# Nanobody design against GbpR

Target, the HTH-type transcriptional regulator GbpR from Alphaproteobacteria (possibly a single domain): MKLEEKHLAQLAAVVDAGGVTAGAARLGLSQPAVSRTLSALEIRVGEPLFRPGRRPLEPTLIGAQLAHHGRVILEASRQASETVAKFRAGSVGTIRIAGVPFFMDAFISVMIGEF

Starting nanobody, numbered sequentially along the chain: EVQLVESGGGLVQAGDSLRLSCTASGRTSGIETMAWFRQAPGKEREFVSVIGLRFGYTDYADSVRGRFSISADSAKNTVYLQMNSLKPEDTAVYYCAVSEIPYYGGTLDPDDVDHWGQGTQVTVSS

Predicted structure:
């Protein structure tokens, strides 16, 4: 059985927000799209991910355990985005008196393979 | 291709109870969610209650919470609304609604309803 990483991330957002509408909003997705994702995940797991009749929305034990894995995925994605942002800031900034623009230009050219 | 038939409406006194039912027929295999809405004269149609058919998730409008109870018989494609402690303010046409979107809590947006029933009148006199 393979569980989709993006489904687990959506589960985590719903659990952390306490509802599908709020979880979907945090991810920039529609509530119907997230509901369909949760349904697909429940079908693959073969177990309910949320306790019936609970308000606010409360996960089952397996729902909470899978949400934990979804949180790890969301954090890894956030860290990857930060890595790109730090790389771009270094690429455009003037760093030191000894760090002449020539060296930065040569580095950038090698990085993108322009010759 | 999906037909919804509501029943159980009528005229009652404040404090009475009624039980509505709605049966879906035709191409029903994709139905994931069943719900009740209502429309009073001169007002917009409003959400009353919803049930998800797979795991029985439910919710209610705050105005009926504690007085109304939704249940379903998935084998009969039928949803029920038990309405207790009825008030004149509950007077409305009650509509059955179905959706193919799986339900995980909150209200059902009317724009997400795939099929509506014809409605059944509930009148509560003082």
């Amino acid at each position: 059985m393979k569980l989709e990483e993006k489904h687990l991330a959506q589960l985590a957002a719903v659990v952390d927000a306490g509802g599908v509408t709020a979880g979907a909003a945090r991810l920039g997705l529609s509530q119907p799209a997230v509901s369909r994702t949760l349904s697909a995940l429940e079908i693959r797991v073969g177990e309910p991910l949320f306790r019936p009749g609970r308000r606010p929305l409360e996960p089952t034990l397996i729902g909470a355990q899978l949400a934990h894995h979804g949180r790890v995925i969301l954090e890894a994605s956030r860290q990857a985005s930060e890595t790109v942002a730090k790389f771009r800031a270094g690429s455009v900034g003037t760093i030191r008196i000894a760090g002449v623009p020539f060296f930065m230009d040569a580095f950038i050219s090698v990085m993108i393979g322009e010759f | 291709e999906v037909q919804l038939v509501e029943s159980g409406g009528g005229l009652v006194q404040a404090g009475d109870s009624l039980r509505l039912s709605c049966t879906a027929s035709g191409r029903t295999s994709g139905i994931e969610t069943m719900a009740w809405f209502r429309q009073a004269p001169g007002k917009e149609r409003e959400f009353v209650s919803v049930i998800g058919l797979r795991f029985g998730y439910t919710d209610y409008a705050d105005s009926v919470r504690g007085r109304f109870s939704i249940s379903a018989d998935s084998a009969k494609n039928t949803v029920y609304l038990q309405m207790n402690s009825l008030k004149p303010e509950d007077t409305a046409v009650y509509y059955c609604a179905v959706s193919e979107i799986p339900y995980y809590g909150g209200t059902l947006d009317p724009d997400d309803v795939d099929h509506w029933g014809q409605g059944t009148q509930v009148t509560v006199s003082s």

All structures and outcomes here were computed, and none was measured in an experiment.

## Trial 1: G56->N

The binder's G56, in CDR2, only grazed the target's P52. For G56->N, the predicted outcome was essentially no change in affinity, and the starting sequence remained the working design.

The asparagine brushed the target's G53 instead, while the binder's Y57 lost its packing against the target's R51. Position 56 seemed too peripheral for a small polar side chain to add much.

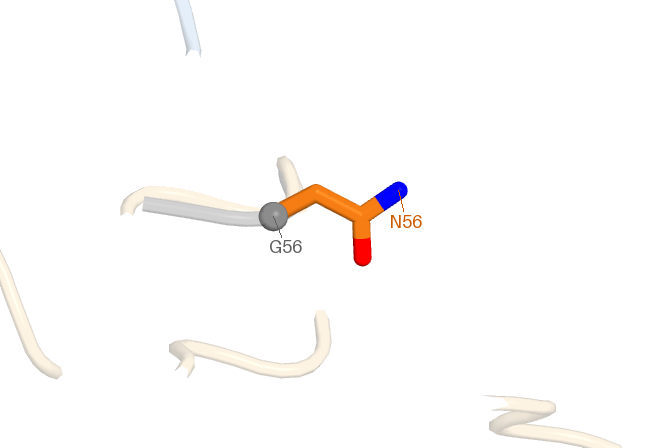
Close-up of G56->N, with the old residue in gray and the new one in orange; target residues, blue in these close-ups, are too distant to be drawn here. Throughout, dashed lines are the polar contacts of just the one model drawn; the text counts only contacts that most of the models share.

## Trial 2: D59->E/Y104->F

The binder's D59, in CDR2, formed a salt bridge with the target's R55. Y104, in CDR3, lay against the target's V20, S35, L38, S39, E42 and F50, and hydrogen-bonded to E42 and the backbone of S39. D59->E/Y104->F was expected to weaken binding, and the pair was dropped.

No reliable pose was obtained. Phenylalanine lacks the hydroxyl that lets tyrosine combine packing with hydrogen bonding, and the longer glutamate may have misplaced the charge at position 59. Either swap could have been responsible.

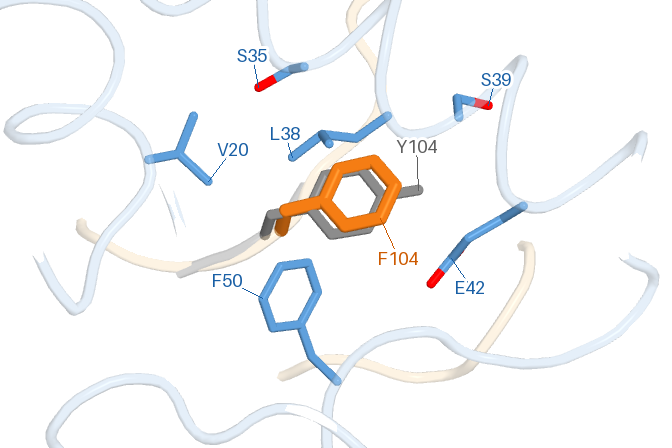
Close-up of Y104->F with target residues V20, S35, L38, S39, E42 and F50.

## Trial 3: F55->N/P102->L

The binder's F55, in CDR2, rested on the target's E42 and P48, while P102, in CDR3, sat against the helical target residues R36 and S39. F55->N/P102->L made for a far worse predicted binder and was not kept.

The binder could not be placed on the target with confidence. Losing the aromatic ring or the rigid proline might each have mattered, but this trial could not separate them.

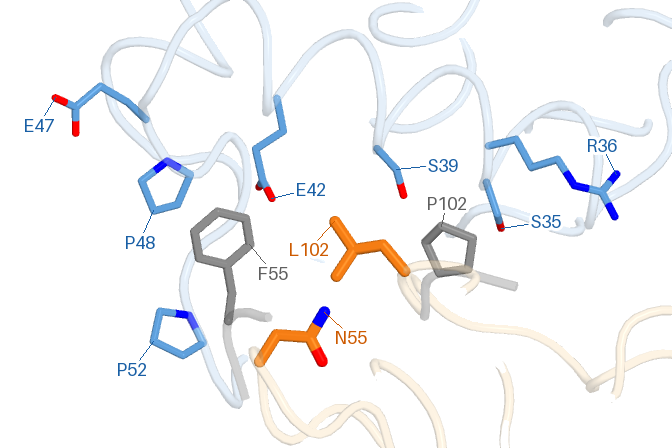
Close-up of F55->N/P102->L with target residues including R36, S39, E42 and P48.

## Trial 4: I101->Q

The binder's I101, in CDR3, packed against the target's P32. With I101->Q in place, the binder was predicted to fall far short of the working design, so isoleucine stayed.

The model gave no dependable complex. A branched hydrocarbon suits the nonpolar face of a proline ring, and a flexible, polar glutamine probably could not supply that fit. Isoleucine may also have helped to shape CDR3.

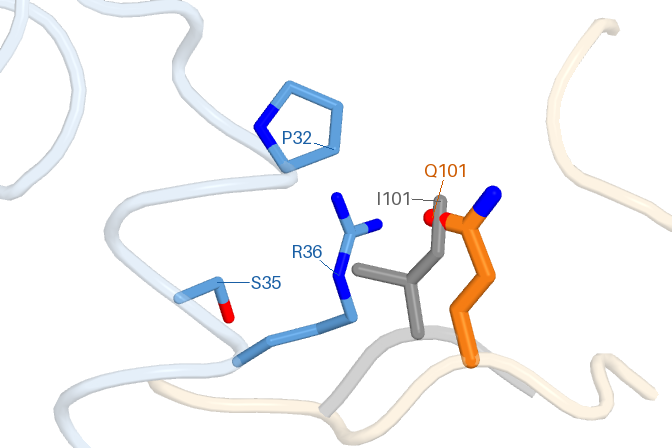
Close-up of I101->Q with target residues P32, S35 and R36.

## Trial 5: F55->W/P102->S

The binder's F55 lay on the target's E42 and P48, and its P102 on the target's R36 and S39. Predicted affinity for the F55->W/P102->S variant went down sharply, and both swaps were discarded.

Again the binding mode was unresolved. Keeping an aromatic ring at position 55 had not been enough. The loss of proline, shared with trial 3, was a plausible cause, although the bulkier tryptophan could also have interfered.

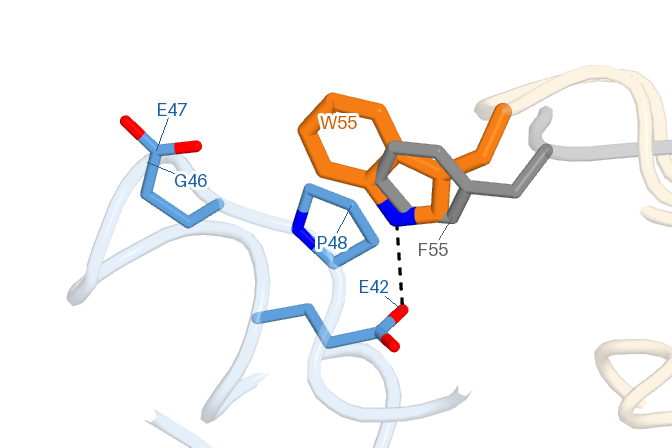
Close-up of F55->W with target residues E42, G46, E47 and P48.

## Trial 6: T58->W/E100->D

The binder's T58, in CDR2, scarcely reached the target's G53, and E100, in CDR3, had no consistent partner on the target. For T58->W/E100->D, the predicted outcome was a gain of affinity, and this variant became the working design.

W58 packed against the target's G53, and D100 made both a salt bridge and a backbone hydrogen bond with the target's R36. The binder's Y57 gained packing on the target's E42, and its Y60 a backbone hydrogen bond to the target's R55. The binder's R54 lost a hydrogen bond to the target's S39, and its R65 stopped packing on the target's R55.

A broad indole can cover the exposed backbone at a glycine, and the shorter acid may have held its charge in a better place. Both were plausible contributors, and neither was tested alone.

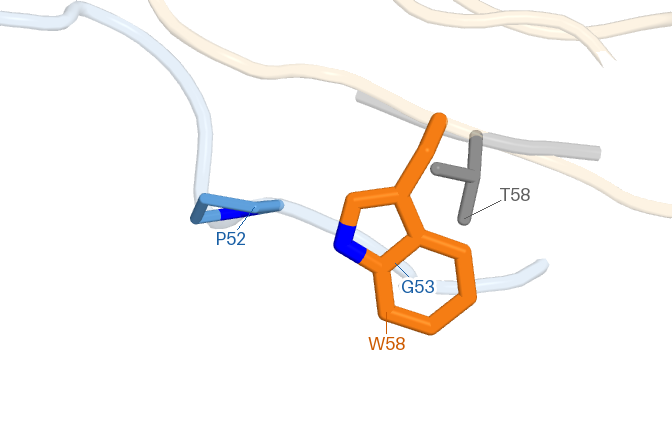
Close-up of T58->W with target residues P52 and G53.

## Trial 7: Y104->R

The binder's Y104 packed among the target's V20, S35, L38, S39, E42 and F50, with hydrogen bonds to E42 and the backbone of L38 and S39. Y104->R was expected to weaken binding greatly and was rejected.

Arginine still touched the target's V20, L38 and F50, and it formed a salt bridge with E42 and a hydrogen bond to the backbone of S35. That ion pair apparently could not repay the loss of the ring and the cost of putting a charge in a partly hydrophobic site. Together with trial 2, this suggested a preference for a ring bearing a hydroxyl.

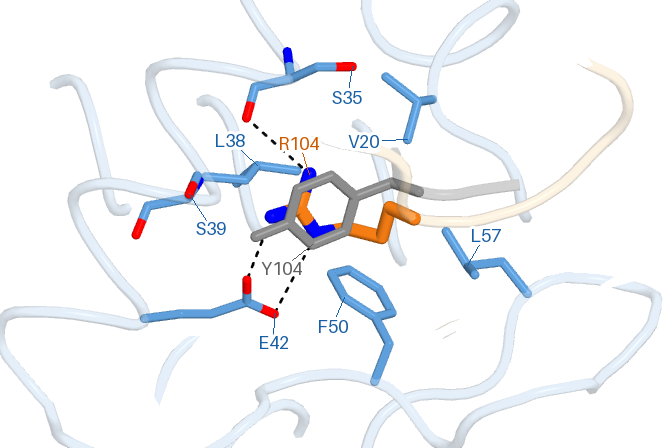
Close-up of Y104->R with target residues including V20, S35, L38, E42 and F50.

## Trial 8: Y57->D

The binder's Y57, in CDR2, packed on the target's E42, F50, R51 and P52, and hydrogen-bonded to E42 and the backbone of F50. Y57->D made for a better predicted binder and was carried forward.

D57 kept the packing on the target's P52 and hydrogen-bonded to the backbone of G53. The binder's R54 left the target's I43, regained its hydrogen bond to S39 and formed a salt bridge with E42. The binder's F55 came off the target's E42, and W58 traded packing on the target's G53 for a backbone hydrogen bond to R55.

Removing the tyrosine may have freed the target's E42 for a charged partner, while an acid suited the arginine-rich target loop. A residue with many contacts had proved replaceable.

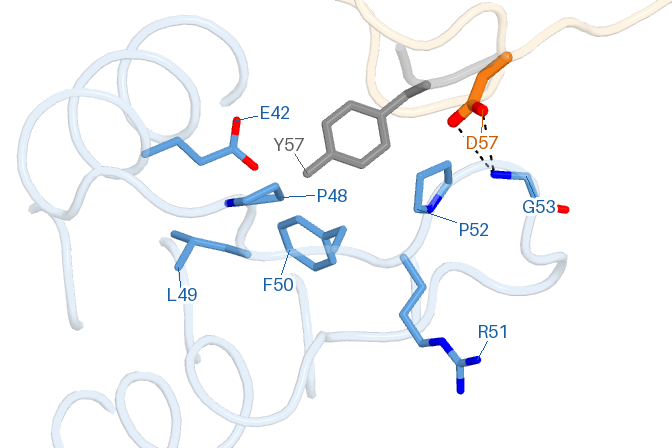
Close-up of Y57->D with target residues including E42, F50, R51, P52 and G53.

## Trial 9: P102->V

The binder's P102 now nestled against the target's S35, R36 and S39. With P102->V in place, the binder was predicted to underperform the working design by a wide margin, and proline was retained.

No trustworthy pose emerged. Valine is similar in size and also nonpolar, so the likely loss was proline's ring and its restraint on the CDR3 backbone. This single swap also made the loss of proline a likelier explanation for trials 3 and 5.

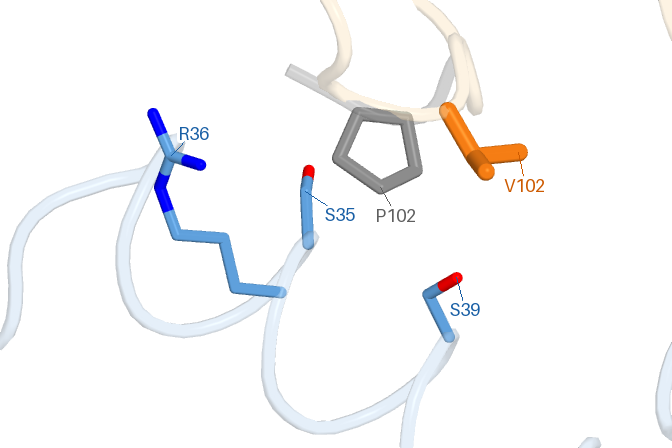
Close-up of P102->V with target residues S35, R36 and S39.

## Trial 10: D100->K

The binder's D100 formed a salt bridge with the target's R36. Predicted affinity for the D100->K variant went down, so aspartate stayed.

Lysine found no lasting contact with the target. Reversing the charge removed the ion pair and probably introduced repulsion from R36. Since the original glutamate had also lacked a steady contact, both charge and length seemed to matter.

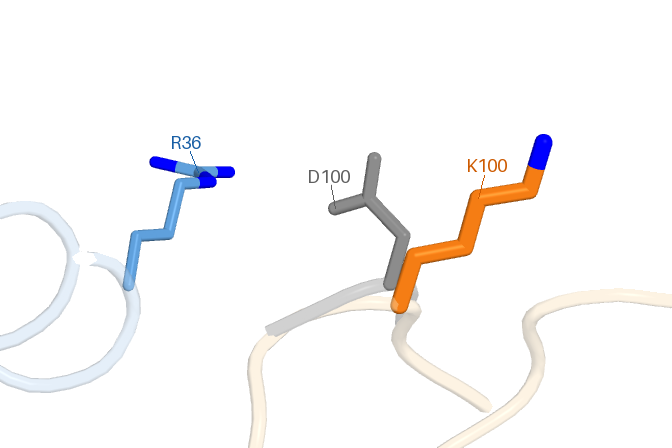
Close-up of D100->K with target residue R36.

## Trial 11: F55->T

By this stage the binder's F55 packed on the target's P52. For F55->T, the predicted outcome was a gain of affinity, and the swap joined the working design.

Threonine itself hardly touched P52, but its neighbors shifted. The binder's D57 gained a salt bridge with the target's R55, and W58 moved its packing from that arginine to the target's P52 and G53. The smaller residue probably let CDR2 settle more favorably against the target loop. The earlier swaps at position 55 had both accompanied loss of the binder's P102, so they said little about this site.

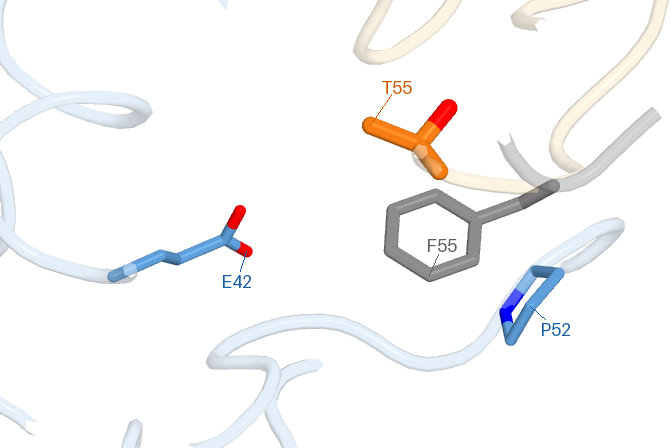
Close-up of F55->T with target residues E42 and P52.

## Trial 12: W58->M/G105->W

The binder's W58 covered the target's P52 and G53 and made a backbone hydrogen bond to R55. G105, in CDR3, only skimmed the target's R55. W58->M/G105->W was expected to weaken binding severely and was not adopted.

M58 held no steady contact, while W105 packed on the target's R54 and R55. The binder's Y104 gained packing on the target's S39, but D57 lost its salt bridge to the target's R55, and the binder's R65 came close to that like charge. Losing the indole at 58 and crowding the target loop at 105 were both possible causes.

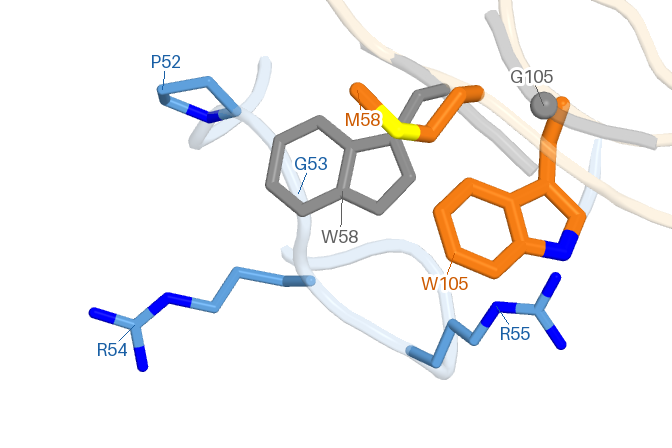
Close-up of W58->M/G105->W with target residues P52, G53, R54 and R55.

## Trial 13: D57->S

The binder's D57 packed on the target's P52, hydrogen-bonded to the backbone of G53 and formed a salt bridge with R55. D57->S made for a worse predicted binder and was set aside.

Serine made only glancing contact with the target's G53. The binder's W58 slipped off the target's P52, and its R65 approached the target's positive R55. Smallness alone was apparently insufficient, as serine replaced neither the charge pairing nor the packing.

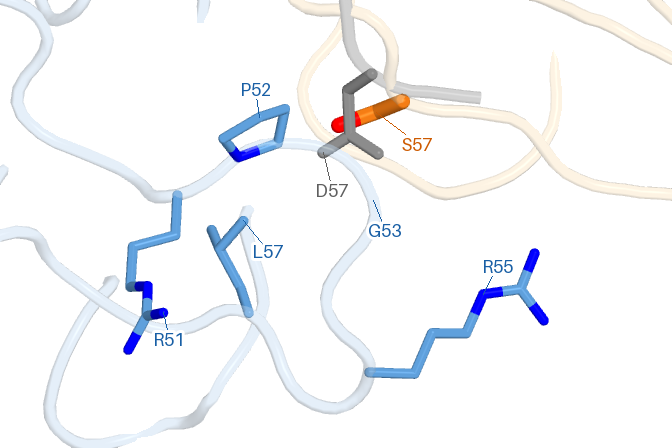
Close-up of D57->S with target residues including P52, G53 and R55.

## Trial 14: G105->R

The binder's G105 lay at the edge of the target's R55. With G105->R in place, the binder was predicted to underperform the working design, so glycine remained.

The new arginine hydrogen-bonded to the backbone of the target's R54 and packed on the target's R55 and L57, while the binder's W58 lost contact with the target's P52. Positive charge beside the target's R55, and perhaps sheer bulk, seemed to outweigh the added contacts.

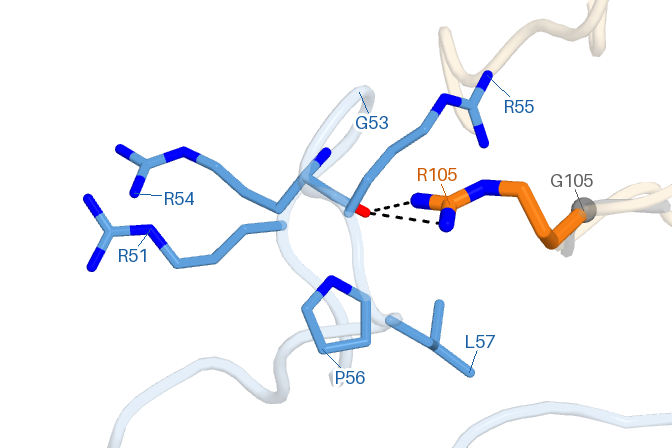
Close-up of G105->R with target residues including R54, R55 and L57.

## Trial 15: D57->L/G105->S

The binder's D57 engaged the target's P52, G53 and R55, while G105 barely met that same arginine. Predicted affinity for the D57->L/G105->S variant stayed about the same, and the working design was unchanged.

The new leucine packed on the target's P52 and L57, and the serine hydrogen-bonded to the backbone of the target's V20. The binder's W58 lost its packing on the target's P52 and its backbone hydrogen bond to R55, packing on that arginine instead. The binder's R65 also drew near this like charge.

Hydrophobic packing and the new hydrogen bond may have offset the lost polar contacts, though the two swaps could not be judged separately.

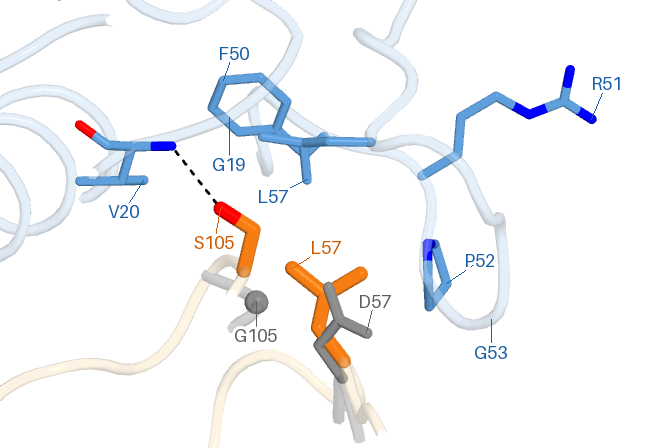
Close-up of D57->L/G105->S with target residues including V20, P52, G53 and L57.

## Final design

The best design came from trial 11 and carried F55->T/Y57->D/T58->W/E100->D. It was predicted to bind far better than the starting nanobody, with a confidently modelled interface.

Final sequence: EVQLVESGGGLVQAGDSLRLSCTASGRTSGIETMAWFRQAPGKEREFVSVIGLRTGDWDYADSVRGRFSISADSAKNTVYLQMNSLKPEDTAVYYCAVSDIPYYGGTLDPDDVDHWGQGTQVTVSS

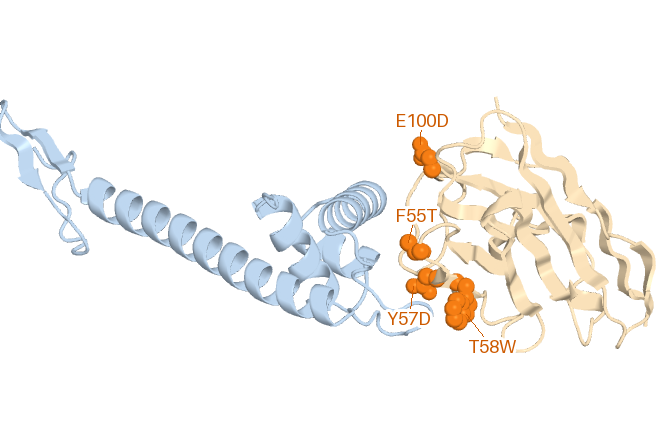
The whole final complex, with the target in pale blue, the binder in pale orange and the side chains that differ from the start as orange spheres.

## What the predictions favored

On the target's helical surface, the predictions favored a CDR3 with a short acid at 100 for the target's R36, a nonpolar isoleucine at 101 for P32, and proline at 102 against S35, R36 and S39. Tyrosine at binder position 104 filled the site lined by the target's V20, L38 and F50 while hydrogen-bonding to E42. Single swaps at 101, 102 and 104 each brought a large predicted loss.

In CDR2, the favored arrangement had the binder's R54 paired with the target's S39 and E42, a modest side chain such as threonine at 55, and tryptophan at 58 over the target's P52 and G53. Aspartates at binder positions 57 and 59 met the target's R55. Leucine at 57 was a comparable alternative, though tested only alongside serine at 105.

The predictions argued against positive charge at binder positions 100, 104 and 105, a polar replacement for I101, loss of P102, and serine at 57. Position 105 was best kept small, with glycine or possibly serine, to leave room for the target's arginine-rich loop.